A tryptophan is the most distinctive residue of this site on the bacterial biopolymer transporter Tol. It sits in a patch of strands and loops that also holds valines, a tyrosine, histidines and a glutamate. The binder is a nanobody of 123 residues.

Target sequence: MQTPKSKVFWLAGVEVATGKGIRYPIQRQHWSVHFNLSPDGKRFAGDGGGPRSVAAPGNGQWIYLFTPRGRELQVEKLVDLRNHDYRLEPNVTFTPDGKWVVFRSNMHGGSHVYAVEVAPAP

Starting nanobody: QVQLQESGGGLVQAGGSLRLSCAASERSIRLNVMGWFRQAPGREREFLAQIYLGDGRTYYAESVKDRTTISRDNAKNTVYLEMNNLNADDTGIYFCAAGRIISLDGVTPFKYWGQGTQVTVSS

In silico complex, binder last:
């Protein structure tokens, strides 16, 4: 899903009833190594990227929450990853109930698994 | 700004118990985890216990788990630490800590810290 050759990065979804892909443009500052769809299908989490990631270097070292609004994504910054070394990929994932975003990080030394609570979907 | 206020410290006899409380006085930030640490003179700060405020799960340092309980009262934004069978090695400053992100496999990297309360264990 990542395309380092374009100015715009897309997050693709599939509308199951019709089989059509749904594409949401993602601004460069929000490009992420991994994305994860919430269990209810309404939101995406992204894990940002570091200087050597496929995502744009130096942009957006955050855990992001993306909420579709029409054809665009509203973006919220959940966790500051400025001290994270992206040689360890955070691998962002929602919990099954959709209340938490789980990721791993070396931002405090070692490799640990963290979670941050997200607000209920609108 | 979150402010954490510890209470319940003081002088305790060996073999006795301590019961500490920590109240969050500014409630403008959603907190997801609270915990307790202690520091003896000349030693590094030591993790004791943490509790997840959403579901109440607890995690204890191995060295104290057999005699320590952390609990919460979410209505009062307060957590409690109880430790039994105290000895002189339990003397130190006890700190409350709190944070928004939680660790699922270790000690949470707490962002907010109280000023600490002195506990002194006498023979």

All structures and binding outcomes here are computed predictions, not measurements. Residues are numbered sequentially along each chain, without an antibody numbering scheme.

At the start, the nanobody's first binding loop, CDR1, places R30 in a salt bridge with target E117 and N32 against the tryptophan, target W100. Its third loop, CDR3, runs along a target strand, where binder I102 and L104 form backbone hydrogen bonds with target A115 and V113, respectively. Each step makes substitutions in the current lead, the best design so far.

## Step 1: CDR1

Q: What's the predicted binding outcome of R30L with N32F?

A: A large reduction. Leucine cannot replace the arginine's salt bridge to target E117, and phenylalanine puts a bulky ring where asparagine met target W100. Either could be responsible, and the variant has no reliable modelled placement to tell them apart. The starting design stays the current lead.

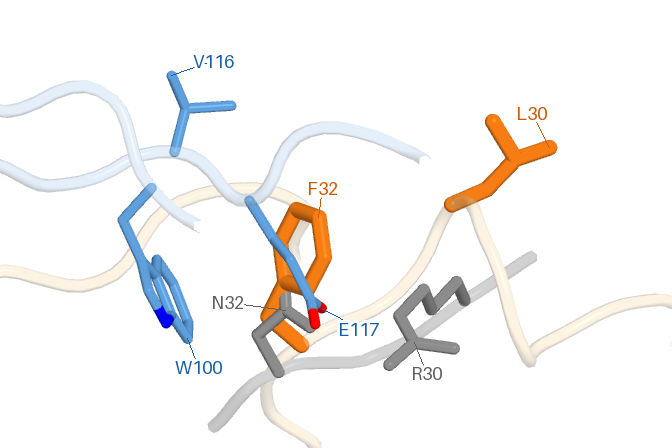
R30L and N32F near target W100, V116 and E117, with old side chains in gray, new ones in orange and target residues in blue. In every panel, a dashed line is a polar contact in that particular model; the text goes by what most predictions agree on, which may be fewer bonds.

## Step 2: Leucines in CDR3

Q: Give a verdict on I102L with S103L: tighter, looser, or same binding?

A: Looser, by prediction, so neither is kept. Binder I102 rests against target W100 and A115, and binder S103 against target Y114. Where the leucines would sit is uncertain. Isoleucine branches close to the backbone and favors an extended strand, so even its isomer may fit less well.

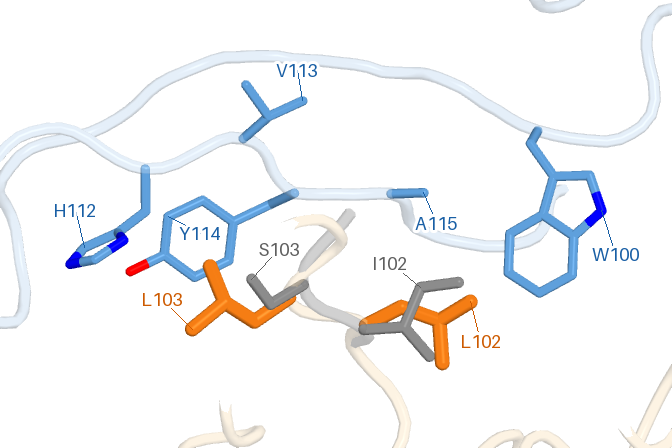
I102L and S103L beside target W100 and the stretch from H112 to A115.

## Step 3: Proline to glycine

Q: Could P109G cost the binder some of its grip on the target?

A: Yes, the modelled grip loosens sharply, and proline stays. This CDR3 proline lies against target H108 and Y114. Glycine removes that surface and frees the backbone, either of which may explain why no dependable bound arrangement emerges.

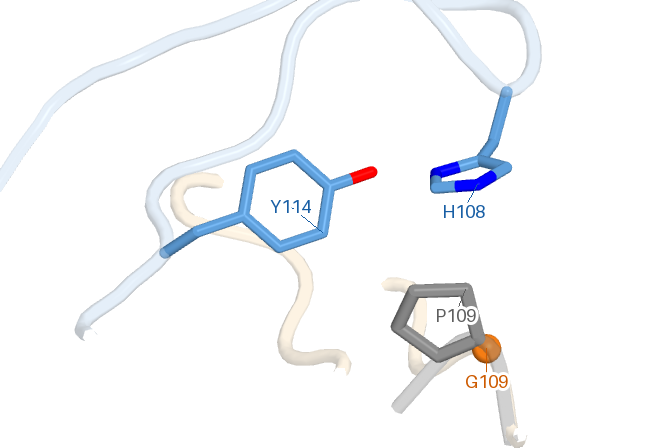
P109G laid onto the earlier design's pose, with target H108 and Y114.

## Step 4: Along CDR3

Q: What's the predicted outcome of S103G, D105V and P109G together?

A: A large reduction, and the set is dropped. Binder D105 hydrogen-bonds to target H112 and the backbone of target V113, which valine's side chain cannot do. The new contacts are uncertain, and since P109G is already very costly alone, this says little about its companions.

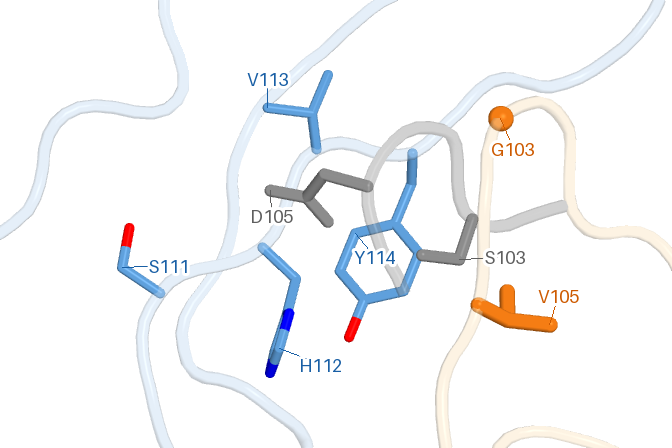
S103G and D105V laid onto the earlier design's pose, beside target S111 through Y114.

## Step 5: CDR1 and CDR3

Q: Is binding tighter, looser, or the same with R30Y, I101M and D105N?

A: Looser in the prediction, so the current lead stands. Tyrosine removes the positive charge facing target E117, flexible methionine replaces an isoleucine touching target V79 and V116, and asparagine removes the negative charge beside target H112. With no trustworthy placement, the loss cannot be assigned to any one of them.

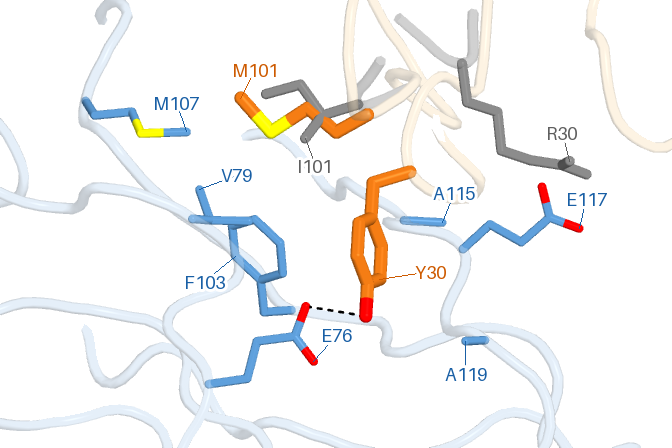
R30Y and I101M among target residues including V79, A115 and E117.

## Step 6: Charge and size

Q: Could R100M, S103Y and D105T cost the binder some grip?

A: Yes, the predicted grip loosens greatly, and none is kept. In CDR3, binder R100 only grazes target L78, V116 and E117. Tyrosine might crowd the serine's place beside target Y114, and threonine might miss the aspartate's hydrogen bonds, but the modelled complex is too uncertain to confirm either idea.

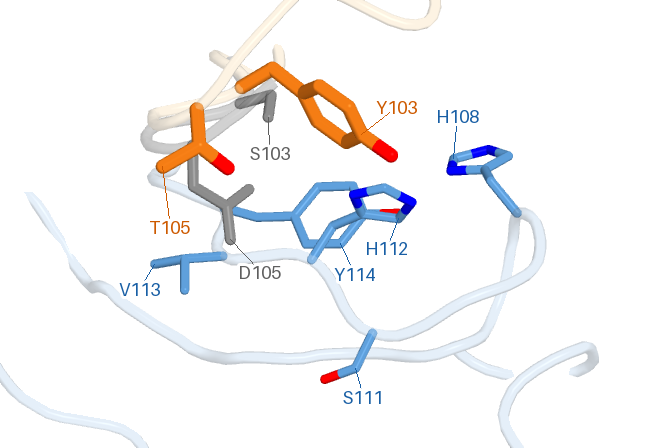
S103Y and D105T with target H108 and S111 through Y114.

## Step 7: CDR2

Q: What's the computed binding outcome of G54S?

A: An improvement, and G54S enters the current lead. The glycine has no lasting contact with the target, whereas serine brushes target W100 and E117. Such light contact hardly explains the gain. Serine may also steady CDR2, since it permits fewer backbone shapes than glycine.

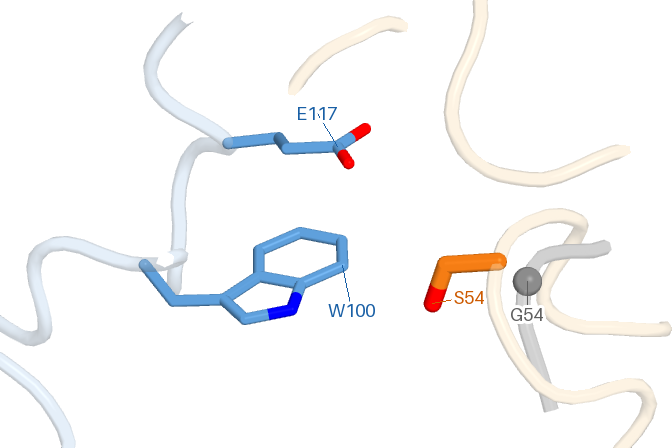
G54S with target W100 and E117.

## Step 8: Arginines and a leucine

Q: Give a verdict on R30E, R100K and L104F: tighter, looser, or the same?

A: Much looser, as modelled, so all are discarded. Glutamate at binder position 30 would be expected to repel target E117. In the current lead, binder R100 hydrogen-bonds to the backbone of target L78, and binder L104 nestles among target V102, V113, Y114 and A115. Lysine may miss that bond and phenylalanine may be too bulky, though the variant's placement is unresolved.

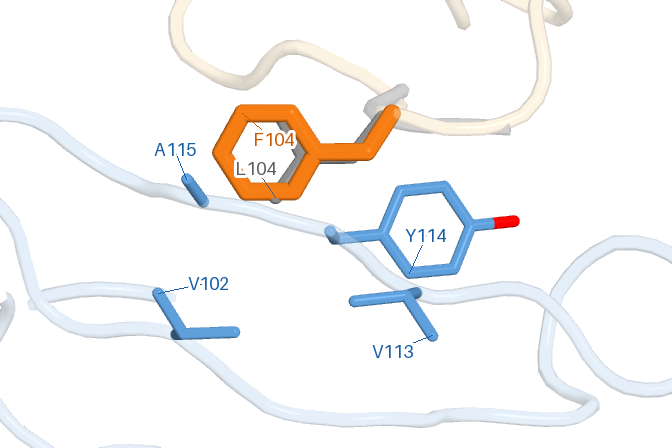
L104F with target V102, V113, Y114 and A115.

## Step 9: Proline to valine

Q: Could P109V weaken the binder's hold?

A: Yes, the predicted hold weakens severely, and the substitution is set aside. Valine offers a nonpolar surface much like the one proline presents to target H108 and Y114, yet no convincing complex results. In this design, the loop may depend on proline's restraint of the backbone.

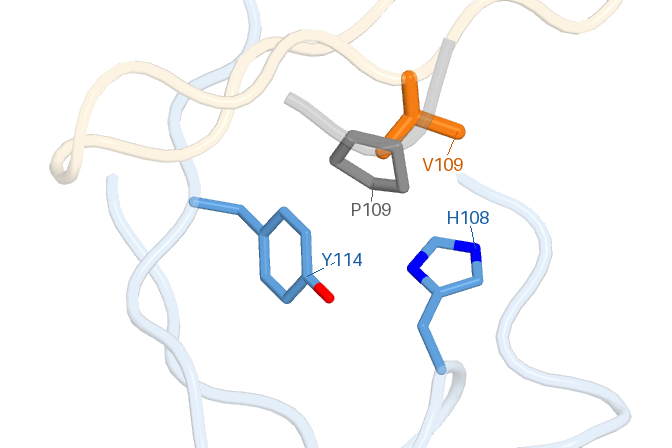
P109V with target H108 and Y114.

## Step 10: Serine to asparagine

Q: What's the predicted binding outcome of S103N?

A: An improvement, so S103N joins G54S in the current lead. Serine touches target Y114, while the longer asparagine also reaches target H112. A modest polar side chain plausibly suits these rings, both of which carry polar groups. The gain comes even though binder L104 loses touch with target V102.

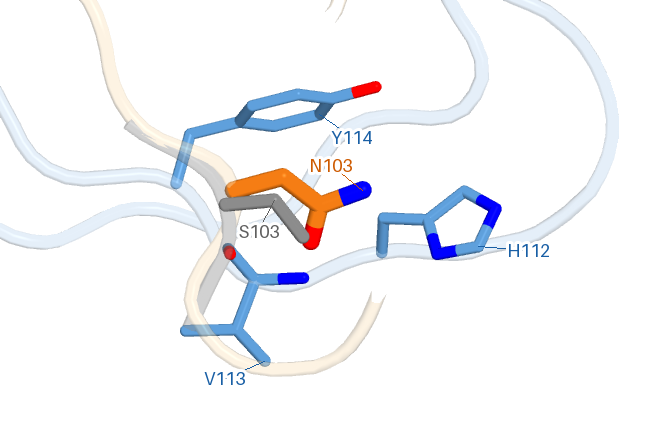
S103N with target H112, V113 and Y114.

## Step 11: Larger side chains

Q: Tighter, looser, or the same with N103Y and D105M?

A: Far looser, by computation, and the pair is dropped. Binder N103 and D105 both lie against target H112, with the aspartate hydrogen-bonding to it. Methionine is a poor replacement for that bond and tyrosine needs much more room. These are likely causes only, because the new contacts cannot be read reliably.

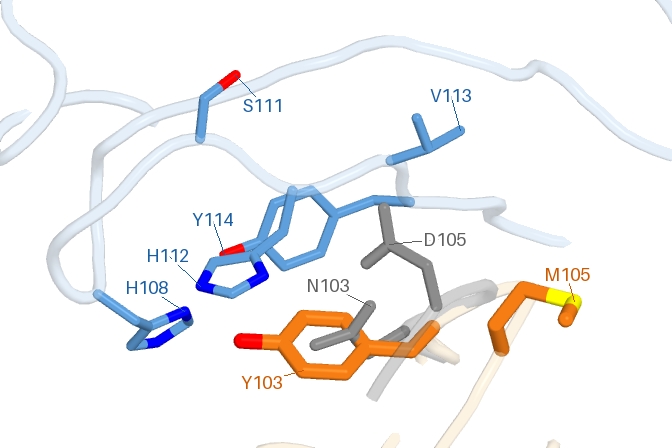
N103Y and D105M near target H108 and S111 through Y114.

## Step 12: Polar alternatives

Q: Could N103T with D105H cost the binder some grip?

A: Yes, the modelled grip loosens a great deal, so the current lead stands. Threonine keeps contact with target Y114 but not H112, and the new histidine makes no stable target contact. Binder I101 gains contact with target V116, which does not compensate. Both substituted positions let go of target H112, suggesting that polarity without suitable geometry is not enough.

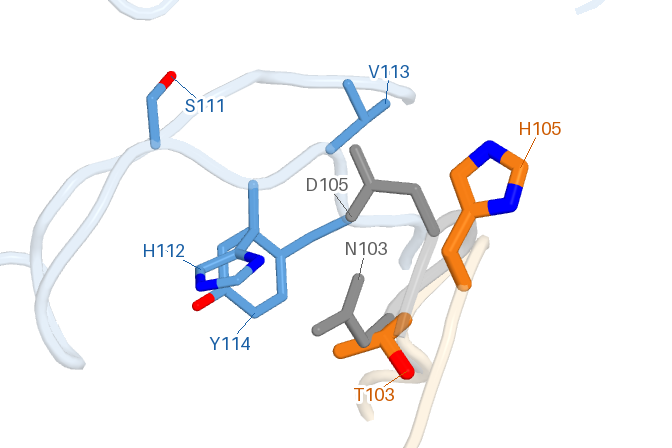
N103T and D105H beside target S111, H112, V113 and Y114.

## Step 13: Nonpolar to polar

Q: What's the expected binding outcome of I101S with L104N?

A: A large reduction, and neither is retained. In the current lead, binder I101 leans on target V79 and Y114, and binder L104 on target V113 and A115. Polar replacements probably cover this mostly hydrophobic surface poorly, and the variant finds no well-defined position on it.

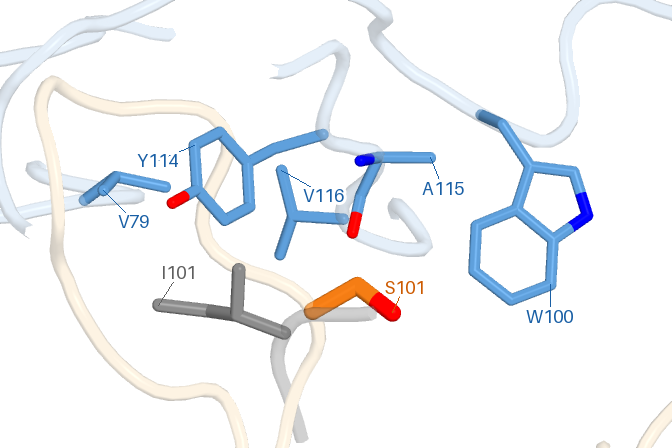
I101S laid onto the earlier design's pose, with target V79, W100 and Y114 through V116.

## Step 14: Asparagine to glycine

Q: Give a verdict on N32G: tighter, looser, or same binding?

A: About the same in the prediction, so asparagine stays. Its contact with target W100 fades to a light touch with glycine, which suggests that this side chain contributes little.

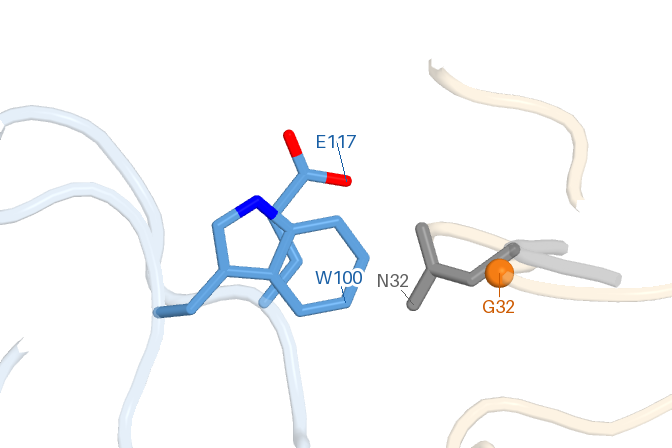
N32G with target W100 and E117.

## Step 15: Compact side chains

Q: Could N32P, I101A and N103S loosen the binder's grip?

A: Yes, the computed grip is far looser, and the set is rejected. N103S undoes the gain of step 10, alanine shortens the side chain that meets target V79 and Y114, and proline may bend CDR1 near target W100. No credible placement emerges, and the share of each is unknown.

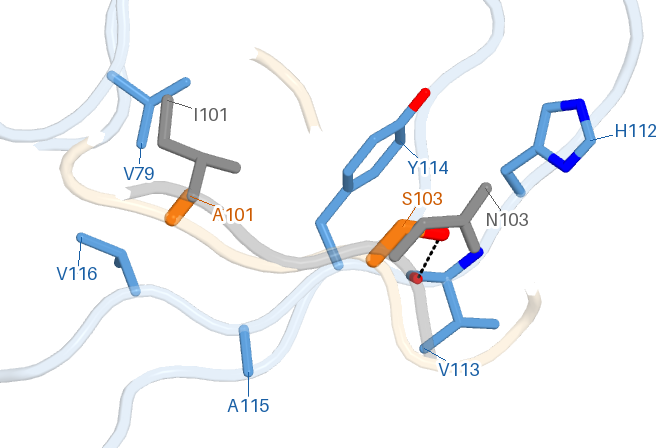
I101A and N103S with target V79 and H112 through V116.

## Step 16: CDR2 and CDR3

Q: What's the predicted outcome of Y52R, G99D and V107I?

A: An improvement, and all three pass into the current lead. None of these binder positions touches the target consistently before or after, so contacts do not explain the result. An effect on loop shape is possible, but no single substitution can take the credit.

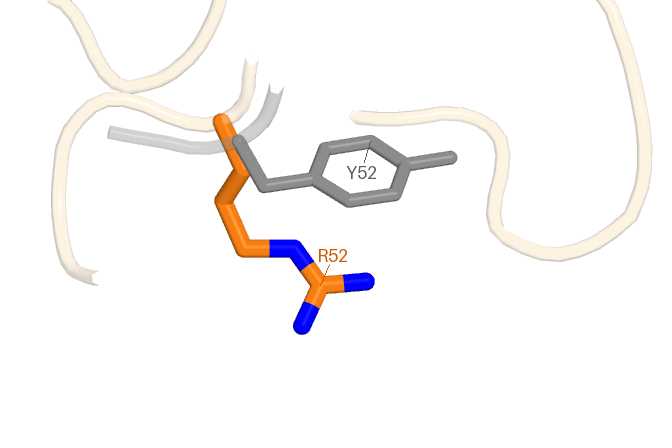
Y52R, with no target residue close enough to be drawn.

## Step 17: Asparagine to serine

Q: Does N32S make binding tighter, looser, or the same?

A: About the same, as predicted, and it is not carried forward. Serine preserves the contact with target W100, which binder R52 now also meets. Binder R100 trades its hydrogen bond to the backbone of target L78 for a salt bridge with target E76 and contact with target V116. These shifts may simply offset each other.

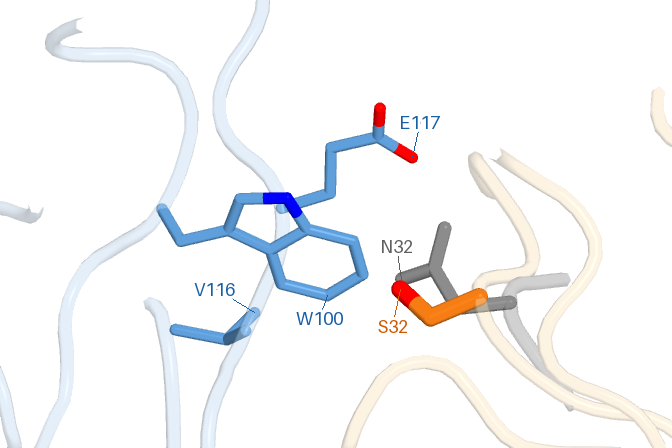
N32S with target W100, V116 and E117.

## Step 18: Nonpolar exchanges

Q: Could L104M with P109V cost the binder some of its grip?

A: No, the predicted grip tightens, and both are kept. Methionine retains the backbone hydrogen bond to target V113 and the contacts with V113 and A115, and it also reaches target Y114. Valine stays against target H108 but gives up Y114, while binder S54 settles against target W100.

Recall that P109V alone is very costly in step 9. Flexible methionine may make up for the contact lost at target Y114, but the substitutions from steps 10 and 16 are also present now, so the cause is not isolated. A substitution's effect can depend on the sequence around it.

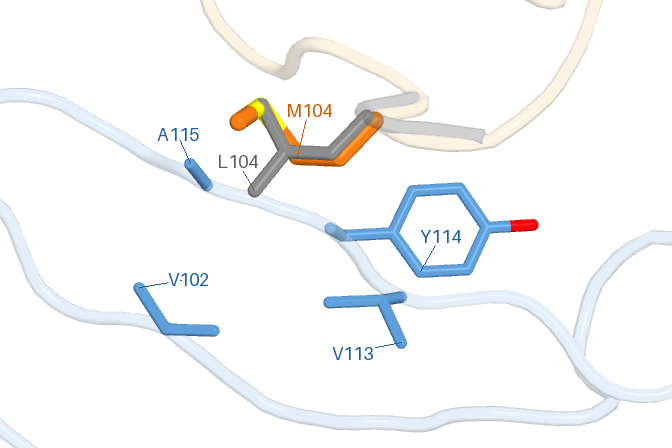
L104M with target V102, V113, Y114 and A115.

## What the target wants

The best design comes from step 18 and is predicted to bind far better than the start. It carries Y52R, G54S, G99D, S103N, L104M, V107I and P109V.

Final nanobody: QVQLQESGGGLVQAGGSLRLSCAASERSIRLNVMGWFRQAPGREREFLAQIRLSDGRTYYAESVKDRTTISRDNAKNTVYLEMNNLNADDTGIYFCAADRIINMDGITVFKYWGQGTQVTVSS

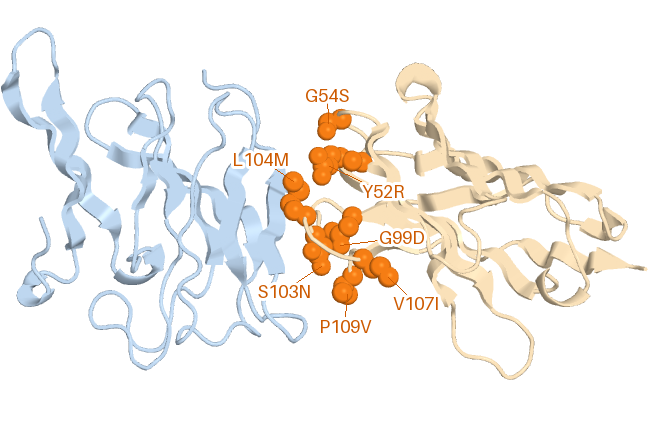
The final complex, with the target in pale blue, the binder in pale orange and side chains that differ from the start as orange spheres.

The predictions favor a CDR3 that pairs its backbone with target V113 and A115 and covers the nearby surface with sizeable nonpolar side chains. Binder I101 meets target V79 and Y114, binder I102 meets target W100, and binder M104 spans target V113 through A115. Near target H112 they favor particular polar residues, asparagine at binder position 103 and a hydrogen-bonding aspartate at 105.

Around this core, the favored design keeps binder R30 paired with target E117 and binder R100 bonded to the backbone of target L78. Beside target W100, serine does better than glycine at binder position 54, while position 32 accepts asparagine, serine or glycine. Binder position 109 touches target H108, with proline the safer choice and valine succeeding only in the final combination.

The predictions disfavor glycine at binder position 109, as well as combinations that remove the positive charge at 30, shrink 101, make 104 polar, put a bulky residue at 103 or replace the aspartate at 105. Because those combinations change several residues at once, they are weaker evidence about any one position.